Fitting a helical minibinder to a HicA family toxin

A protein surface that mixes charged and nonpolar groups poses a double problem. A binder must cover the nonpolar atoms closely, yet leave nearby charges and backbone groups with either water or a polar partner. The target here, a HicA family toxin from a type II toxin-antitoxin system, presents such a surface across a helix, a strand and neighboring loops. All structures and binding effects described below are computed predictions, not experimental measurements.

Target sequence: MPRGTFSGRDVVKVLVNVGGFEWRRTTGDHAQLYYQHPTNESDRRHVTVPLHDELKTGTLRSIADDAGANDFAAFCEWLDRNS

Starting binder, 94 residues: GHRAVARIFLRRLARARERRDPEARARARREAADYFLRRAAGLDFGQLLAALAVLEEGGLIPELIEVLRRGRAGQSDPEDRAFFQKLIEILRRR

This is the structural model for those sequences.
């Protein structure tokens, strides 16, 4: 069963190590991540991840949407497999 | 713990910026760099991320690179080491 909650650390690590996102900067307690598709110039994604020990479900849904996930449950399973 | 200390430094830096208080900013920058450089090799993954947030907020990029270099060397998990190596490379390209 996938975990019900994820830390900001887990999400940032998976997005950067597996998801092809590049860390750009940290503003306050939030990591700013960026993805540019190598050949589709219009496919650019900006994701802000709060660096909290436990992300609220709504925050995680927003992260999944910004990361380009089409299915929130699949996104969470992906995080769980790679955490 | 180290994450709580990082939150205190982050708040001090943010307040110094809001109040346009360069002396308070300079003190917070010096103290944060000193604190994390001395402890870098012993910080776990999450503590290193907290240090990153503080040192970047303070504009302390050379110090941040060194904290990450030392902290990366202390990580036992290869995926954690790879993560911080990517961050070091990004910071060096700036």
């Amino acid at each position: 069963m996938p975990r019900g909650t994820f830390s900001g650390r887990d999400v940032v690590k998976v997005l950067v190590n597996v998801g092809g996102f590049e860390w750009r900067r940290t503003t306050g307690d939030h990591a700013q991540l960026y993805y540019q598709h190598p050949t589709n110039e219009s496919d650019r994604r900006h994701v802000t991840v709060p660096l909290h020990d436990e992300l609220k479900t709504g925050t995680l849904r927003s992260i999944a949407d910004d990361a380009g996930a089409n299915d929130f449950a699949a996104f969470c399973e992906w995080l769980d497999r790679n955490s | 713990g180290h994450r709580a200390v990082a939150r205190i430094f982050l708040r001090r830096l943010a307040r110094a910026r809001e109040r346009r208080d360069p002396e308070a900013r300079a003190r917070a920058r010096r103290e944060a760099a000193d604190y994390f450089l001395r402890r870098a090799a012993g910080l776990d993954f999450g503590q290193l991320l907290a240090a990153l947030a503080v040192l970047e907020e303070g504009g302390l990029i050379p110090e941040l690179i060194e904290v990450l270099r030392r902290g990366r060397a202390g990580q036992s998990d290869p995926e954690d080491r790879a993560f911080f190596q990517k961050l070091i490379e990004i910071l060096r390209r700036r």

At the outset, the binder's third helix lays F45 and L49 against target R9, and L52 against target W23 and T26. Its fifth helix sets F83 on the target helix and brings L87, I90 and L91 around target W23. Each round mutates the working design, the best sequence found so far.

Round 1 combines R3Q and R94F, and the predicted effect on binding is strongly unfavorable. Binder R3, in the first helix, forms a salt bridge with target D53 while lying near the like charge of target R9. Binder R94, at the chain's end, hydrogen-bonds to the backbone of target R24. The variant has no reliable pose, perhaps because losing these bonds outweighs any relief from repulsion, and the starting design stays.

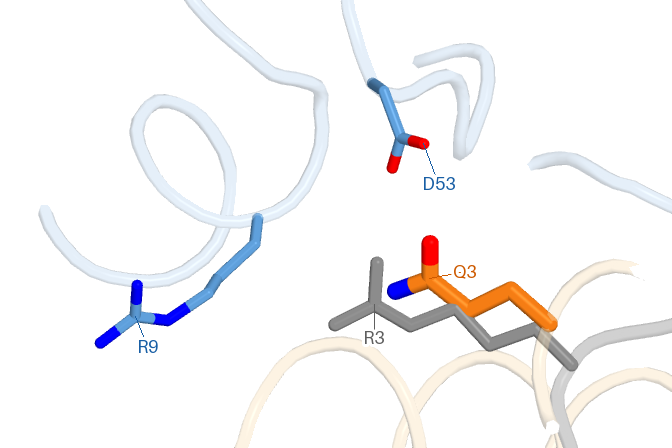
R3Q beside target R9 and D53, with the old side chain gray, the new one orange and target residues blue. In every panel, a dashed line is a polar contact in that particular model; the description keeps to bonds found in a majority of the models.

In round 2, predicted binding after E56Q and R94L is reduced. Binder E56, in the third helix, rests against target R25 and T26 and hydrogen-bonds to the T26 backbone. Glutamine removes its charge, while leucine at 94 offers no polar side chain to the target strand. Either could matter, but the variant cannot be placed with confidence, and neither is kept.

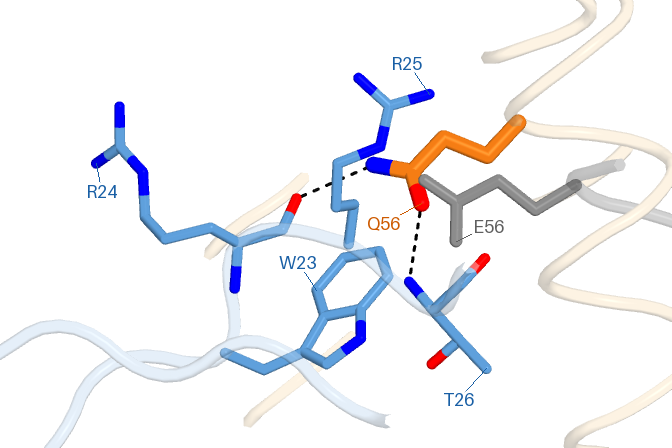
E56Q with target W23, R24, R25 and T26.

Round 3 pairs E56H with F83Y, and modelled binding seems far weaker than for the working design. Histidine replaces the acid beside target R25, and tyrosine adds a hydroxyl to a ring lying on target V12, K13 and V16. No dependable complex emerges, and this round alone cannot separate their effects. The pair is dropped.

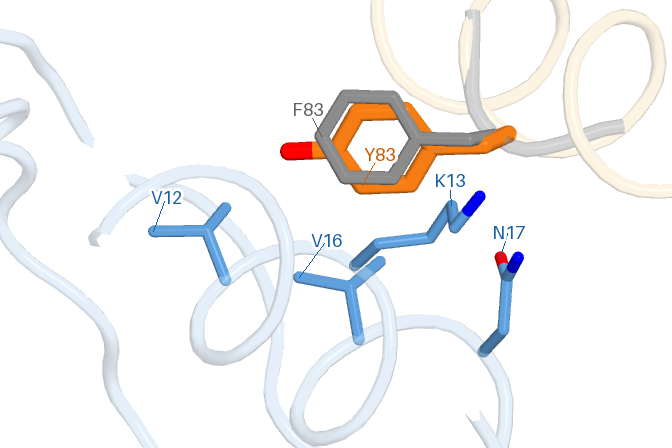
F83Y laid onto the earlier design's pose, with target V12, K13, V16 and N17.

The R93K variant of round 4 is predicted to bind the target worse. Binder R93, in the fifth helix, forms a salt bridge with target E22. Lysine keeps the charge but lacks arginine's reach and broad hydrogen-bonding group, so geometry may matter, although the variant's placement is uncertain. Arginine stays.

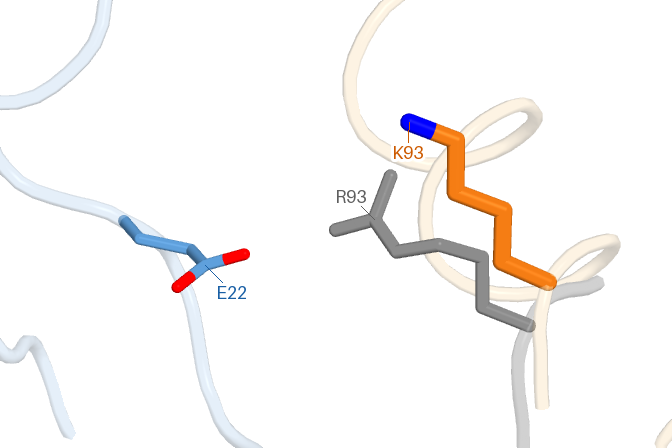
R93K with target E22.

Round 5 introduces A53E and K86F, with a favorable predicted effect on binding. Binder A53, in the third helix, only grazes target T26 and G28, whereas glutamate lies against T26 and T27 and hydrogen-bonds to the G28 backbone. In the fifth helix, position 86 trades a hydrogen bond to the backbone of target V16 for a ring that covers target V12, K13, V16 and W23. Both changes plausibly help, and neither can be credited alone.

The pose also shifts. Binder F83 now meets target R9, W23 and L51, binder L49 leaves target R9 for L51, and binder R3 loses its bridge to target D53. Both mutations enter the working design.

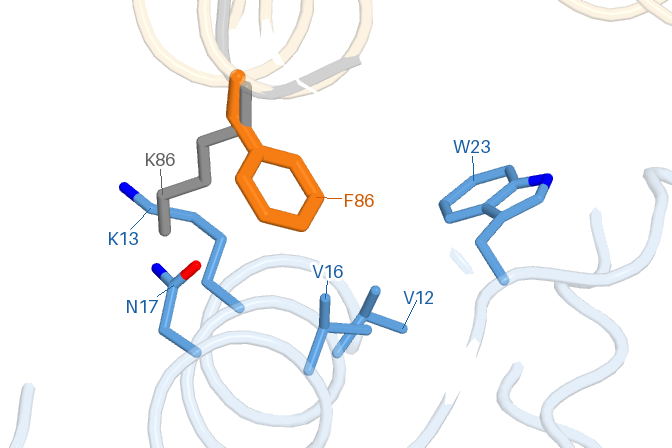
K86F with the old binder laid onto the new pose, showing target V12, K13, V16, N17 and W23.

In round 6, computed binding after F83Y alone is sharply reduced. Binder F83 sits among target W23, L51 and R9, whose side chain has a nonpolar stem. The variant yields no trustworthy pose, but a hydroxyl here could crowd its neighbors or shed water without gaining a hydrogen bond. Phenylalanine is retained.

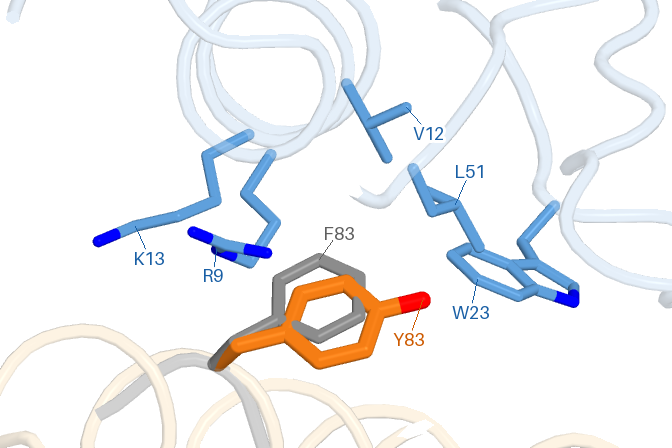
F83Y laid onto the earlier design's pose, with target R9, V12, K13, W23 and L51.

Round 7 makes L52V and R94Q, and predicted binding strength is much lower than for the working design. In the current pose, binder L52 touches target T26 and binder R94 bonds to the backbone of target W23. Both replacements are shorter, and valine also suits helices less well. Lost reach may explain why no convincing complex forms, and both are discarded.

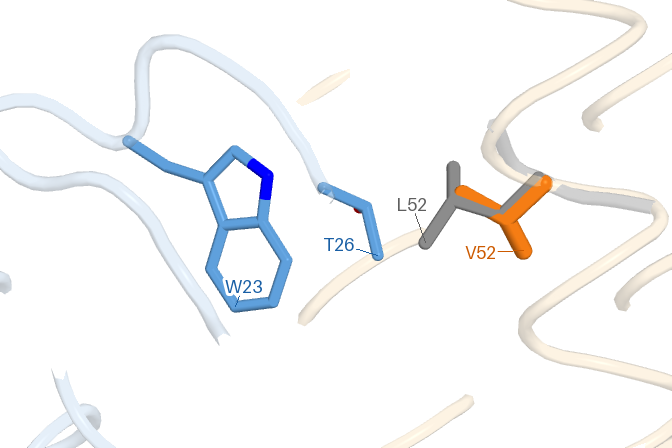
L52V laid onto the earlier design's pose, with target W23 and T26.

The E79L variant of round 8 is expected to bind much worse. Since the pose shifted, binder E79, early in the fifth helix, has formed a salt bridge with target R9. Leucine cannot pair with that charge, a likely reason the variant finds no settled position. Glutamate stays.

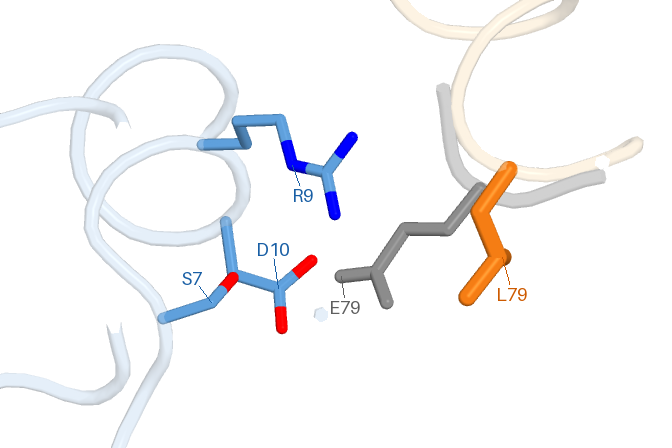
E79L with target S7, R9 and D10.

Round 9 tests R3N, and the predicted effect is about neutral. Binder R3 now bridges to target D29, whereas asparagine makes no lasting target contact. Binder E53 also loses its contact with target T26. The bridge appears dispensable, as salt bridges exposed to water often are, but without a gain the working design keeps R3.

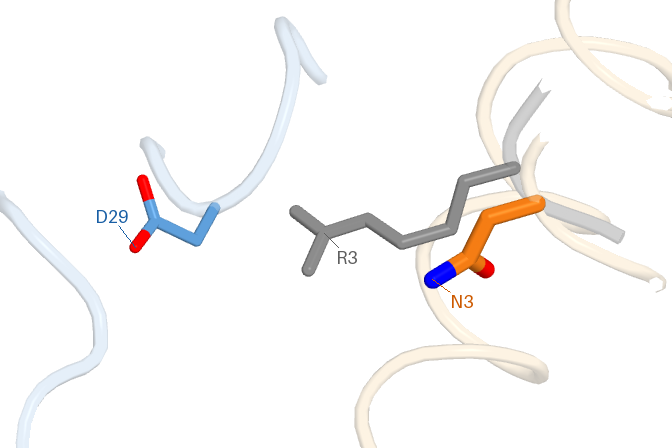
R3N with target D29.

In round 10, modelled binding after I90W is greatly reduced. Binder I90 only brushes target V16 and W23, but light contact need not mean room for a bulky indole. The variant has no reliable pose, so crowding remains an inference. Isoleucine is kept.

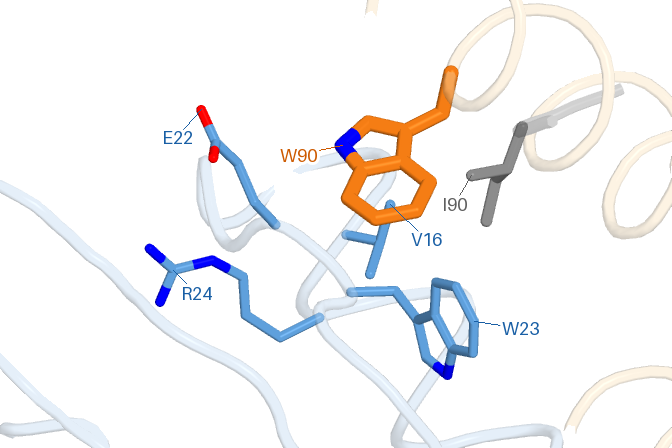
I90W with target V16, E22, W23 and R24.

Round 11 makes E56H alone, and computed binding strength is far higher than for the working design. Binder E56 hydrogen-bonds to target W23 and T26 and touches R25. Histidine gives up those bonds and lies against target W23 and R25, whose flat indole and guanidinium groups may suit a ring. A largely neutral side chain may also cost less to withdraw from water.

Elsewhere, binder L52 gains contact with target W23, binder E79 with target R9, and binder F83 with target V12. Binder F83 and F86 leave target W23, and binder E53 leaves target T26. E56H is carried forward. Together with round 6, this points to F83Y as the liability in round 3, though the background sequence and pose differed there.

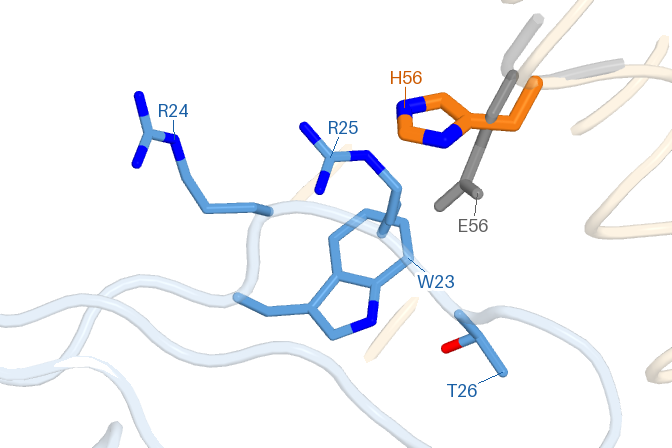
E56H with target W23, R24, R25 and T26.

The D80A variant of round 12 is predicted to bind about as well as the working design. Binder D80 forms a salt bridge with target R9, which alanine scarcely reaches. Binder D77, however, takes up a bridge to the same arginine and probably compensates. The working design keeps D80.

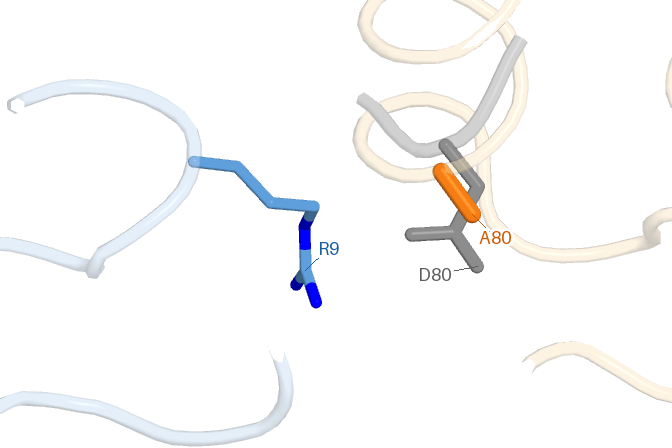
D80A with target R9.

Round 13 combines E79Q and F86S, with a strongly unfavorable effect on predicted binding. Binder E79 hydrogen-bonds to target S7 and pairs with target R9, despite the like charge of target D10 nearby. In the variant the pose shifts, and Q79 instead bonds through its backbone to target N17 and also to the backbone of target N82. Serine at 86 hardly reaches target V16, where phenylalanine covered V12, K13 and V16.

Binder H56 also loses target R25, and new contacts, including a bridge from binder D80 to target K13, apparently fail to repay the losses. Neither mutation is kept.

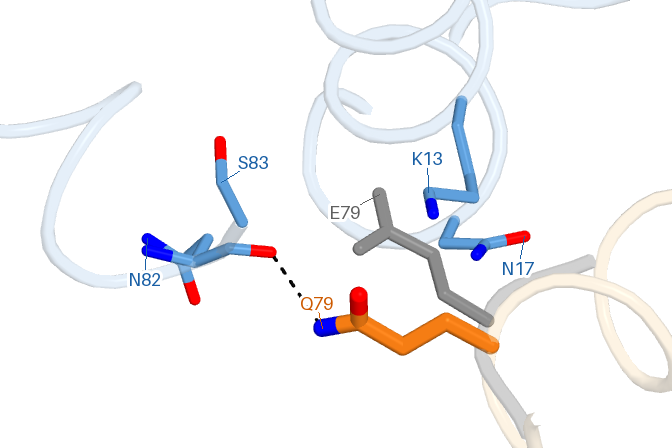
E79Q with the old binder laid onto the new pose, showing target K13, N17, N82 and S83.

In round 14, expected binding after F45L and E79P falls steeply. Binder F45 and E79 both lie against target R9, so the pair removes an aromatic face and a countercharge from the same arginine. Proline may also alter the start of the fifth helix. With no dependable pose the causes remain unresolved, and both are rejected.

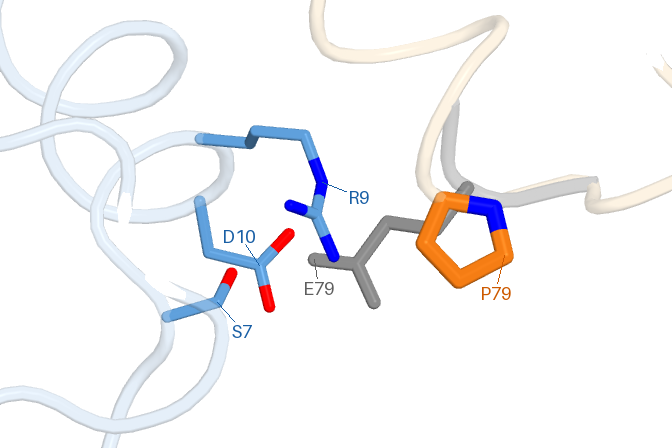
E79P laid onto the earlier design's pose, with target S7, R9 and D10.

Round 15 makes F83V, and modelled binding seems much weaker than for the working design. Binder F83 spans target R9, V12 and L51, a space that valine is probably too small to fill. The variant cannot be positioned reliably, and F83 stays. With tyrosine also disfavored, the site appears to need both size and a nonpolar tip.

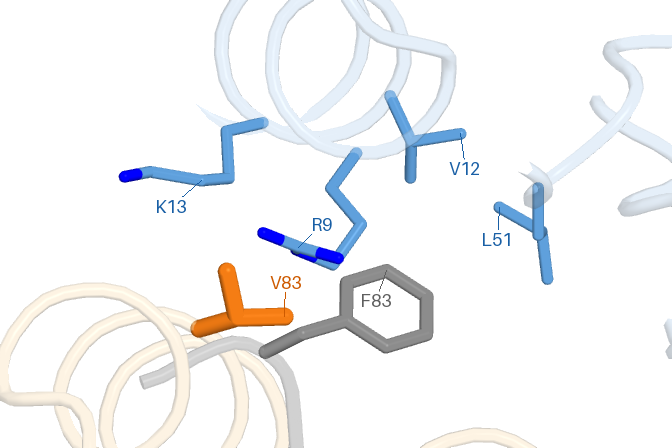
F83V with target R9, V12, K13 and L51.

The L49D variant of round 16 is predicted to bind far worse. Binder L49 rests against target D29 and L51. Aspartate would withdraw nonpolar surface from the target leucine and bring a negative charge toward the target aspartate. That mismatch could explain the absence of a well-defined complex, and L49 is retained.

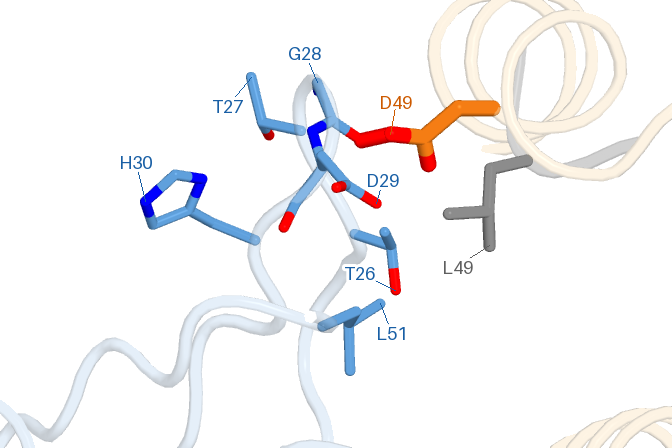
L49D with target T26, T27, G28, D29, H30 and L51.

Round 17 tests L91I, and the computed effect is unfavorable. Either side chain touches target W23, but with isoleucine, binder L49 loses target D29, binder L52 loses target T26, and binder E79 loses its hydrogen bond to target S7. Branching closer to the backbone may subtly reseat the fifth helix, although the local contact does not explain the result. Leucine stays.

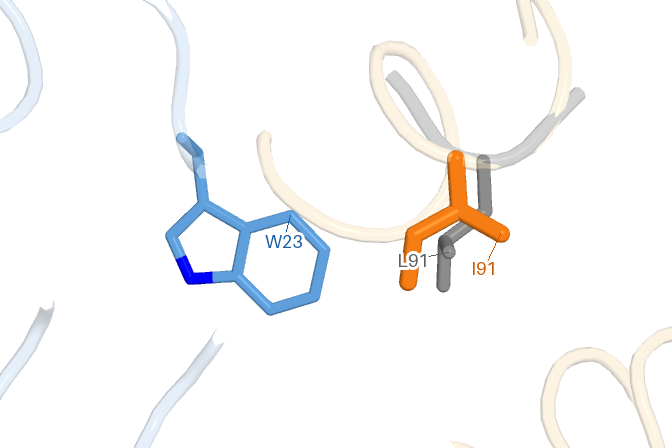
L91I with target W23.

In round 18, predicted binding after F86I is greatly reduced. Binder F86 covers target V12, K13 and V16, while isoleucine reaches only K13. Nonpolar character alone thus seems insufficient without the breadth of the ring, a reading consistent with the serine in round 13. Phenylalanine is kept.

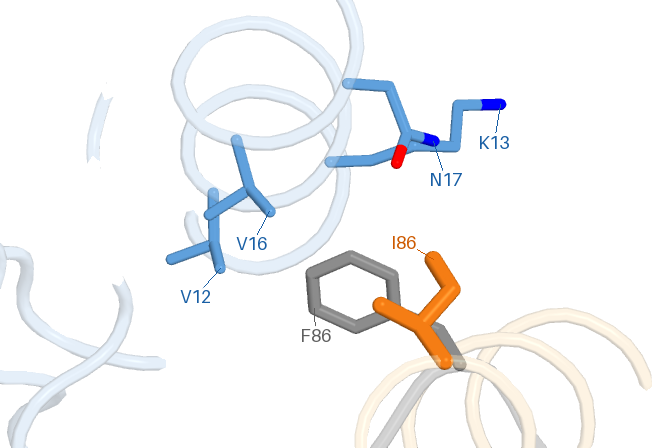
F86I with target V12, K13, V16 and N17.

The best design overall is the one from round 11, carrying A53E, E56H and K86F. It is predicted to bind far better than the start, and its interface is modelled with confidence.

Final binder: GHRAVARIFLRRLARARERRDPEARARARREAADYFLRRAAGLDFGQLLAALEVLHEGGLIPELIEVLRRGRAGQSDPEDRAFFQFLIEILRRR

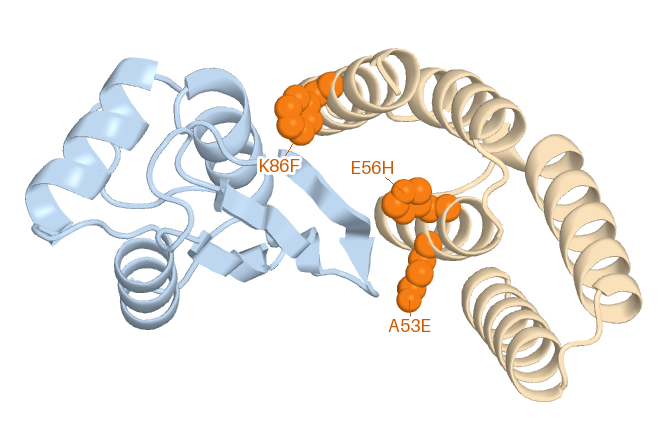
The whole final complex, with the target pale blue, the binder pale orange and side chains that differ from the start as orange spheres.

Against this target, the predictions favor broad nonpolar rings on the binder's fifth helix, with F83 among target R9, V12 and L51, and F86 across target V12, K13 and V16. They favor enclosing target W23 with binder L52, L87, I90 and L91, and placing a histidine at binder position 56 against target W23 and R25. Binder L49 supplies a nonpolar partner for target L51.

Around this core, the favored design meets target R9 with binder F45 and an acid at 79, while the acid at 80 appears replaceable when a neighbor can substitute. Binder E53 bonds to the backbone of target G28, and binder R94 engages target E22 and W23, although the separate contributions of positions 45, 53 and 94 are untested. The predictions argue against an acid at binder position 49, a hydroxyl or a small side chain at 83, a smaller side chain at 86, tryptophan at 90 and loss of the charge at 79. Even conservative exchanges at 91 and 93 are disfavored, suggesting that side-chain shape must be matched along with charge and polarity.